# Side-chain changes in a minibinder against a DUF4304 protein

The site considered here, on a DUF4304 domain-containing protein from Tabrizicola sp., posed a problem of mixed chemistry. Aromatic and aliphatic side chains lay among amides, hydroxyls and charges, many of them on loops. A binder had to cover the nonpolar groups without leaving their polar neighbours stripped of water and unpaired.

Target sequence: MRTDRKAMVAVLKQVCVPALRAAAFQGAFPHFFRETGGFVALVTFQFASGGGSFCVNLGYSAQGWLNRFLKSKTEPAKLRVSQTQDWVRLGAVTGGDHWFVYASPSDTPYRGAIQPQEDLATRCTELLMTQAEAWWASKPGAPSR

Starting minibinder, 63 residues: MERLVFTFKVKGEEFLFPAFSDFSEEEVREEFNEFVEQVKEILGSVDEEEPEKFLEEILEARR

Folding the sequences together gives this model.
Amino acid sequence: MRTDRKAMVAVLKQVCVPALRAAAFQGAFPHFFRETGGFVALVTFQFASGGGSFCVNLGYSAQGWLNRFLKSKTEPAKLRVSQTQDWVRLGAVTGGDHWFVYASPSDTPYRGAIQPQEDLATRCTELLMTQAEAWWASKPGAPSR
Amino acid sequence: MERLVFTFKVKGEEFLFPAFSDFSEEEVREEFNEFVEQVKEILGSVDEEEPEKFLEEILEARR
């Protein structure tokens, strides 16, 4: 693992993860879940294969954790965003893509201007508490509060 | 980004393994290993050779 990725993960664990826990999310980096009345909200941090950036995948399940890929119920802690009904990337404006850039990539296209790691973790946290919460609240089966 | 879905046939059953098209190989391996553990919980056991062969097919197909 590149040194800059290790540092970015450490900053996310120091800044973003405590905010997720205060919002009742459980799990361990990079996968977090929150279950309320059969609704499971999911957060997964995904790092670019070429390095230098990460995205945050948001998902949910509202069918009592039924996992149609395994044809069985999956515990919230084991459910992954790739297995869910619907997903988006945090910070995406029109349902597209969004990456947080902390360093230059080795062999992938440039995804944007490099930002300080603490600023990225703060922005990620702000979006999780605003944009992500609004997204989950808008989904079928979301708890009323 | 796209979700790619691969069919894992084992012990006469079919299971679907999803992966995002921009997952790194590390992420595909990690999610696949978790997926296999869940299949083992459902079926009781799975021969070790079948998951390894299937994973290599997934990784080659993603190139």

All structures were computed, and every verdict on binding was a prediction from them, not a measurement. Each mutant was built on, and compared with, the best binder so far, called the incumbent.

## Q to W at position 38

Changing Q to W at position 38 seemed to hurt predicted binding severely. In the binder's helix, Q38 had rested against target L70, whereas the mutant could not be placed reliably on the target. The indole may have been too bulky there, and the change was dropped.

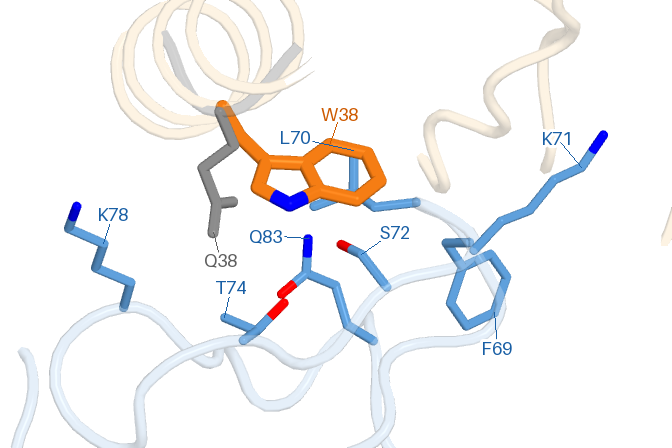
Q to W at position 38, overlaid on the earlier pose near target L70, K78 and Q83, with the old side chain gray, the new one orange and target residues blue. Each close-up shows one of several predicted models, with close polar atoms joined by dashes; the discussion ignores those that don't recur across predictions.

## F to Y at position 20

Had the binder adopted F to Y at position 20, the predicted result would have been a large loss of binding. From the binder's second strand, F20 had touched target N57, V81, S82 and W87. The tyrosine form gave no dependable pose, suggesting that this niche tolerated an added hydroxyl poorly.

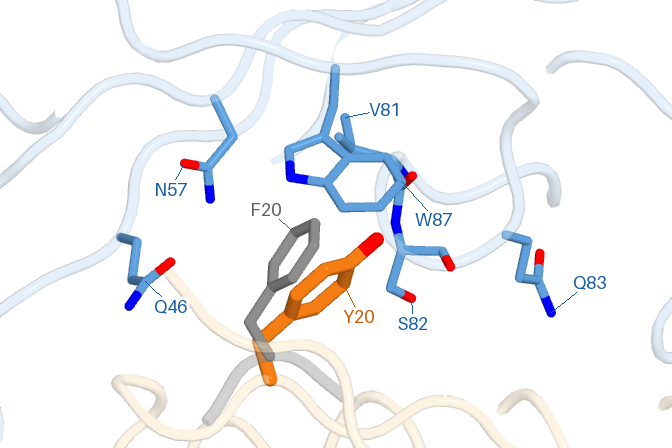
F to Y at position 20, overlaid on the earlier pose among target N57, V81, S82 and W87.

## F to E at position 15, Q to N at 38, E to S at 41

The mutant combining F to E at position 15, Q to N at 38 and E to S at 41 performed far worse than the incumbent in the predictions. Binder F15 and Q38 had both covered target L70, and binder E41 had formed a salt bridge with target K78. No reliable complex emerged, and the blame could not be apportioned.

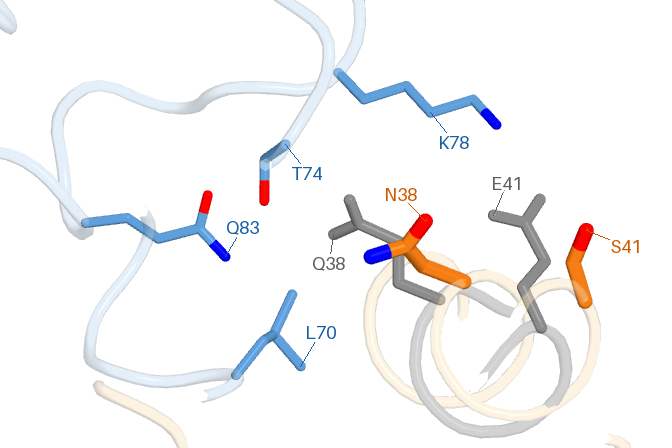
Q to N at position 38 and E to S at 41, overlaid on the earlier pose near target L70 and K78.

## E to V at position 27, Q to M at 38, E to D at 41

Together, E to V at position 27, Q to M at 38 and E to D at 41 appeared to damage modelled binding greatly. Binder E27 had hydrogen-bonded to the backbone of target F47, which a valine side chain cannot do. The other changes altered the partners of target L70 and K78. The pose was uncertain, and no single cause could be identified.

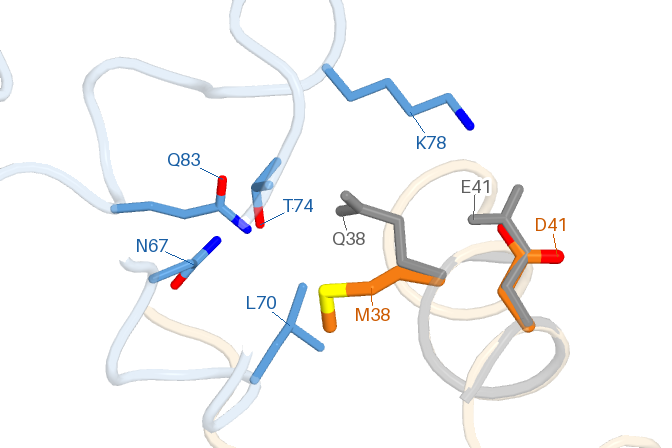
Q to M at position 38 and E to D at 41, overlaid on the earlier pose near target L70, T74 and K78.

## A to V at position 19

With A to V at position 19, the predicted result was an improvement in binding. Neither residue at this second-strand position touched the target steadily, and binder R3 lost its packing against target S82, so the contacts did not explain the gain. Valine favors strands and may have steadied the segment bearing binder P18 and F20. This mutant became the incumbent.

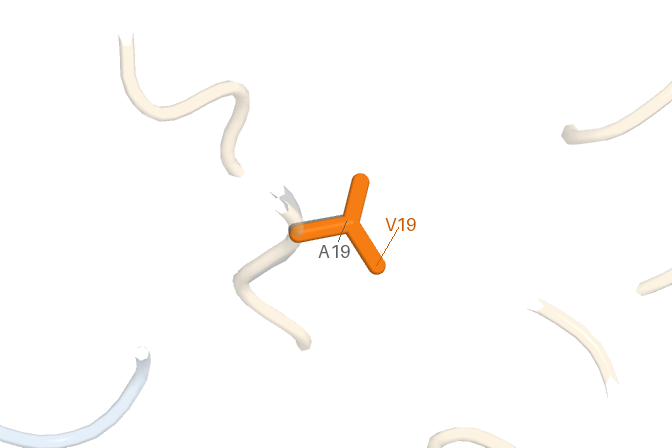
A to V at position 19, with no target residue near enough to draw.

## F to M at position 23

The form with F to M at position 23 was predicted to bind far worse than the incumbent. In a binder loop, F23 had leaned on target Q46, but methionine found no lasting partner. The pose shifted, separating binder F20 from target N57, breaking the salt bridge from binder E26 to target R5, and removing the packing of binder E31 on target R80. The ring may have helped to seat the binder.

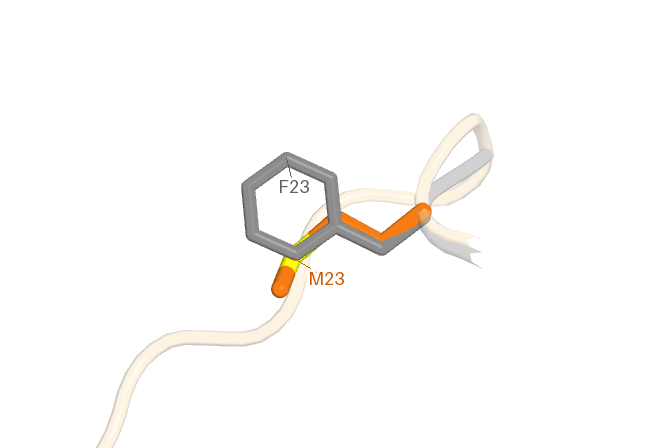
F to M at position 23, with the old binder overlaid on the new pose and no target residue near enough to draw.

## F to L at position 35

Changing F to L at position 35 seemed to weaken predicted binding. Leucine still reached target L70 from the helix, and binder M1 gained packing on target W87, but the backbone hydrogen bond between binder L16 and target F69 disappeared. The larger ring perhaps held the binder's strand in position for that bond.

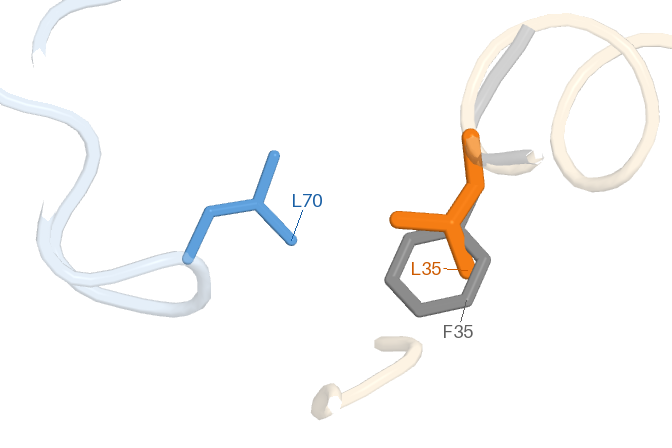
F to L at position 35, beside target L70.

## F to L at position 23

Had the binder taken on F to L at position 23, a large loss of binding would have been expected. The ring that met target Q46 was gone, and no trustworthy pose remained. Taken with the methionine result, this suggested that hydrophobicity alone was insufficient here.

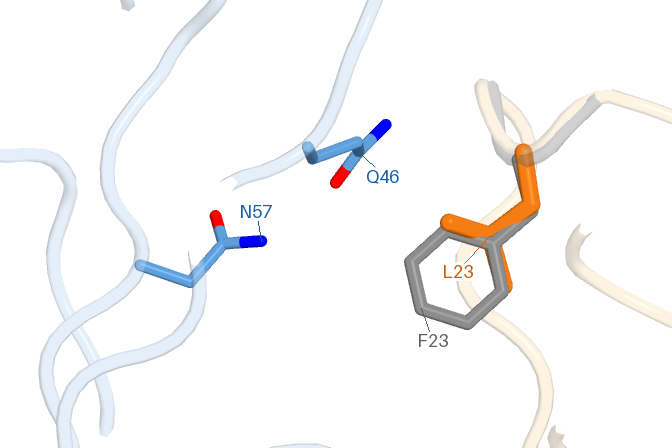
F to L at position 23, overlaid on the earlier pose near target Q46 and N57.

## E to K at position 34

In the predictions, the form with E to K at position 34 fared far worse than the incumbent. Binder E34 had only grazed target K78 and R80, yet the mutant had no dependable placement. Charges act at a distance, so turning this helix position positive plausibly replaced attraction with repulsion.

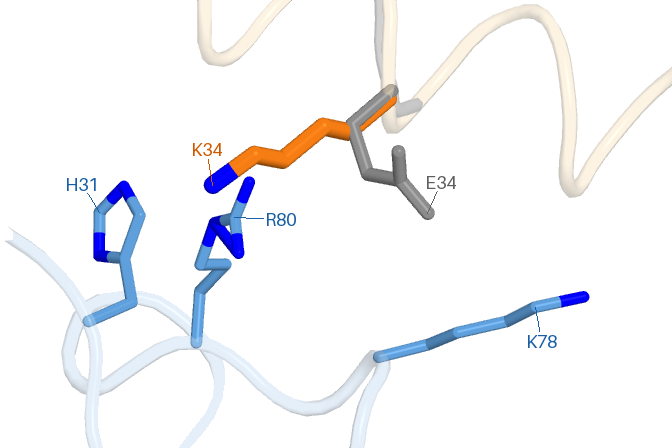
E to K at position 34, overlaid on the earlier pose near target H31, K78 and R80.

## F to Y at position 15

Changing F to Y at position 15 seemed not to matter for predicted binding. Either ring lay against target L70. Binder E13 gained a salt bridge to target K71 and binder Q38 a hydrogen bond to the target K78 backbone, while binder R3 approached the like charge of target R68. These effects may have cancelled, and F15 was retained.

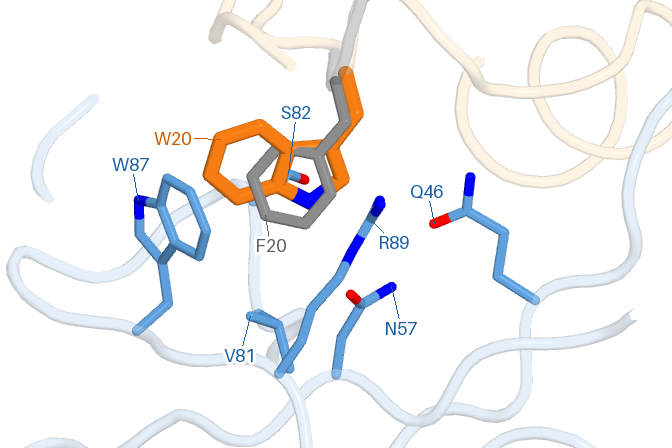
F to W at position 20, among target N57, V81, S82 and W87.

## F to W at position 20

Adopting F to W at position 20, a change tested on the same incumbent just before the one at position 15, was predicted to bring a large loss of binding. Phenylalanine had fitted among target N57, V81, S82 and W87, whereas the tryptophan form could not be placed with confidence. The niche appeared sensitive to ring shape, in contrast to the position facing target L70, which had accepted tyrosine.

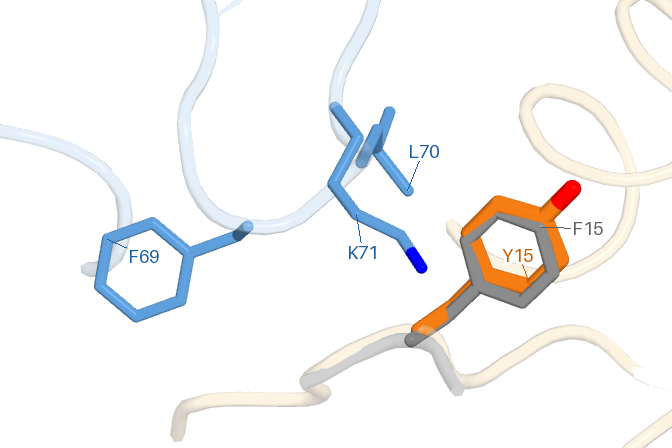
F to Y at position 15, beside target F69, L70 and K71.

## F to W at position 23

Against the target, the form with F to W at position 23 was predicted to outperform the incumbent. The indole kept the contact with target Q46 and extended to target S82. Binder E31 moved its hydrogen bond from target S82 to target H31, binder M1 gained packing on target W87, and binder Q38 bonded to the target K78 backbone. Given the failures of methionine and leucine, a broad aromatic face seemed to suit this polar surface. W23 joined V19 in the incumbent.

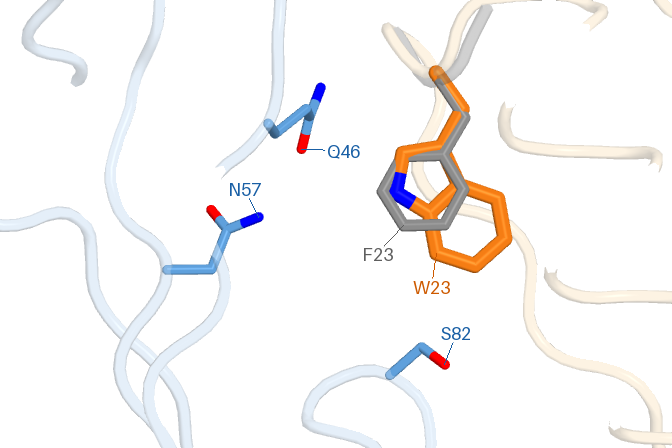
F to W at position 23, beside target Q46, N57 and S82.

## D to E at position 22, E to M at 34, E to T at 41

Combining D to E at position 22, E to M at 34 and E to T at 41 seemed to hurt computed binding badly. In the binder's loop, D22 had hydrogen-bonded to target Q46 and paired with target R89, despite lying near target D97. Binder E34 and E41 had met target R80 and K78, respectively. Lengthening one acid or removing the others could each have been costly, but no reliable pose was available to interpret.

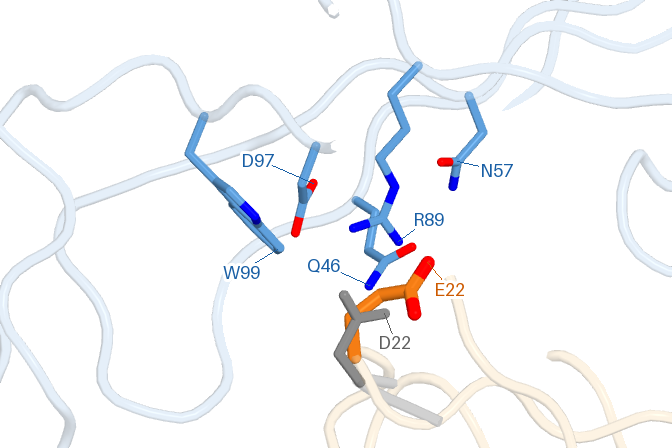
D to E at position 22, overlaid on the earlier pose near target Q46, R89 and D97.

## E to K at position 13, L to K at 16, E to Q at 27

When the binder took on E to K at position 13, L to K at 16 and E to Q at 27, predicted binding improved. Position 13 had no steady contact before or after. Binder K16 preserved both the backbone hydrogen bond and the packing with target F69, presumably using its methylene chain for the latter. Binder Q27 gave up the bond to the target F47 backbone and only brushed target Q46, while binder E31 lost its bond to target H31. The contacts did not account for the gain, and no change could be credited alone. All three were carried forward.

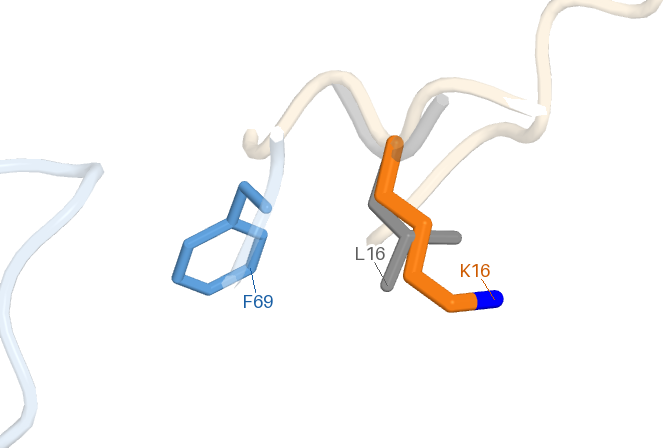
L to K at position 16, beside target F69.

## R to W at position 3, F to W at 20, I to S at 42

The mutant with R to W at position 3, F to W at 20 and I to S at 42 fell far below the incumbent in predicted binding. In the binder's first strand, R3 had lain against target F69 and W87 and bonded to the backbone of target S82 and T84; tryptophan kept only the W87 contact. Binder W20 still occupied its niche, but S42 lost isoleucine's hold on target L70 and S72. Binder K16 also lost its backbone bond to target F69, and binder P18 and F35 parted from target Q83 and L70. Since W20 had already fared badly alone, the cost of the other changes remained uncertain.

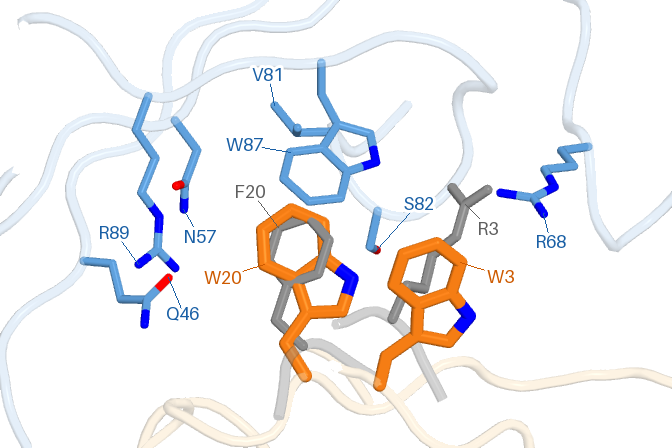
F to W at position 20 and R to W at 3, near target R68, V81, S82 and W87.

## S to D at position 21

Changing S to D at position 21 appeared to make little difference to modelled binding. Neither loop residue engaged the target steadily, which probably explained the tolerance, although binder E31 gained packing against target R80. The incumbent kept S21.

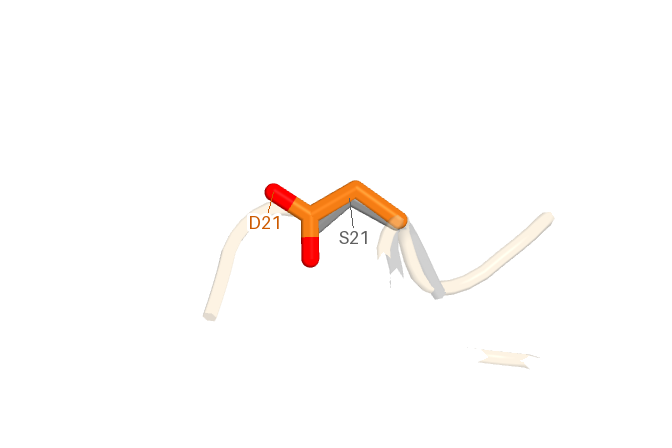
S to D at position 21, with no target residue near enough to draw.

## F to Y at position 20, on the updated incumbent

Had this incumbent adopted F to Y at position 20, the expected result would again have been a large loss of binding. Tyrosine touched target S82 and W87 and hydrogen-bonded to the latter, but lost target V81. Binder R3 also slipped from target W87, and binder P18 from target Q83. The new bond apparently did not repay the disturbed packing.

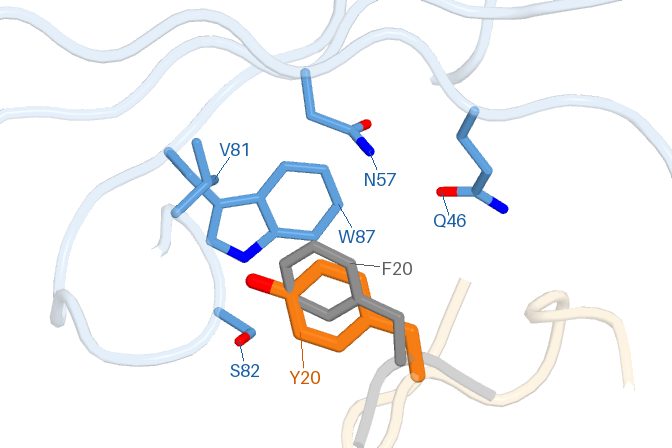
F to Y at position 20, among target V81, S82 and W87.

## F to M at position 20

The form with F to M at position 20 performed far worse than the incumbent in the predictions. Methionine retained target S82 and W87 but lost V81, and the salt bridge to target R80 passed from binder E31 to E34. A flexible chain seemed unable to reproduce the fit of the phenyl ring.

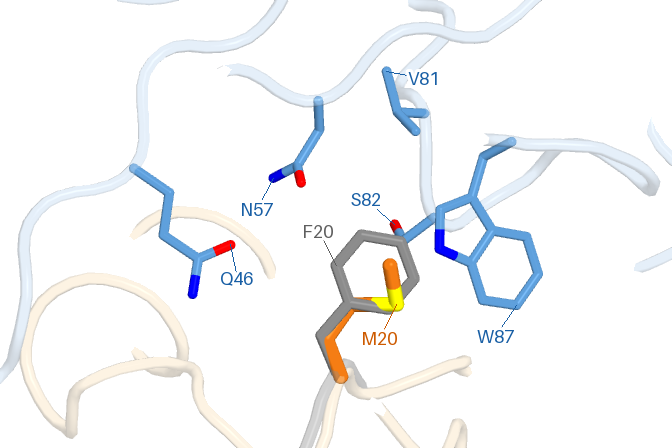
F to M at position 20, among target V81, S82 and W87.

## N to S at position 33

Changing N to S at position 33 seemed to leave predicted binding about the same. Neither helix residue made a lasting target contact. Target R80 again switched its salt bridge from binder E31 to E34, suggesting that this exchange was itself inexpensive. The change was not kept.

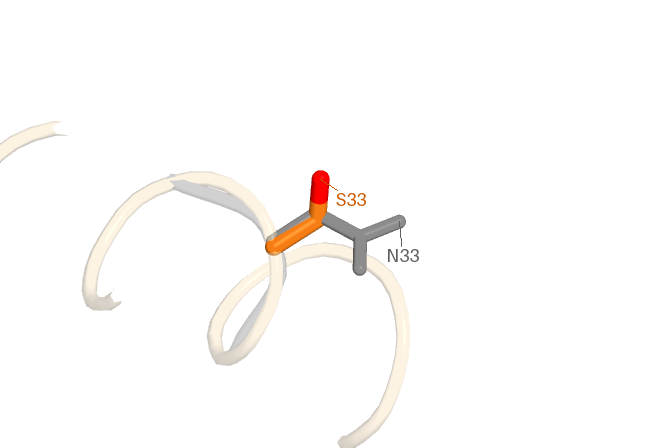
N to S at position 33, with no target residue near enough to draw.

## The changes carried forward

The best design carried A to V at position 19, F to W at 23, E to K at 13, L to K at 16 and E to Q at 27. It was predicted to bind far better than the starting design, with a confidently modelled interface.

Final sequence: MERLVFTFKVKGKEFKFPVFSDWSEEQVREEFNEFVEQVKEILGSVDEEEPEKFLEEILEARR

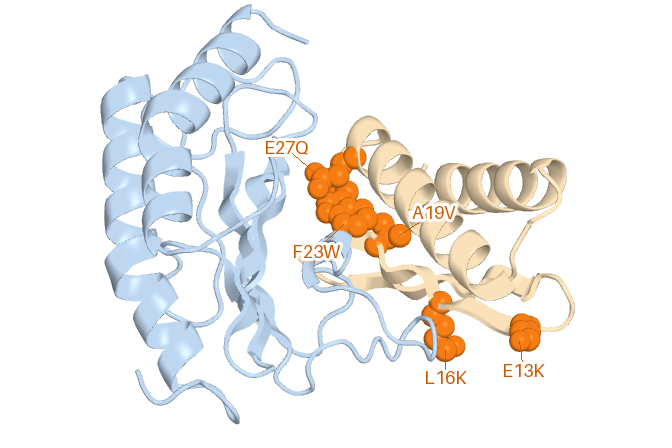
The final complex, with the target pale blue, the binder pale orange and side chains that differ from the start as orange spheres.

The predictions favored two different aromatic residues in the binder. Position 20 called for phenylalanine against target V81, S82 and W87, with tyrosine, tryptophan and methionine all far worse. Position 23 did best with tryptophan across target Q46 and S82, and poorly with leucine or methionine. Around target L70, phenylalanine was preferred to leucine at binder position 35, glutamine to tryptophan at 38, and either phenylalanine or tyrosine served at 15. Valine was favored over alanine at 19, despite having no steady target contact.

The best model also kept binder R3 bonded to the target backbone, the backbone of binder K16 paired with target F69, and binder I42 against target L70 and S72. Binder acids D22, E26, E31 and E41 met target R89, R5, R80 and K78, respectively, although none of these binder positions was tested alone. The predictions argued against a positive charge at binder position 34, near target K78 and R80, and against trading a close aromatic fit for an extra hydrogen bond.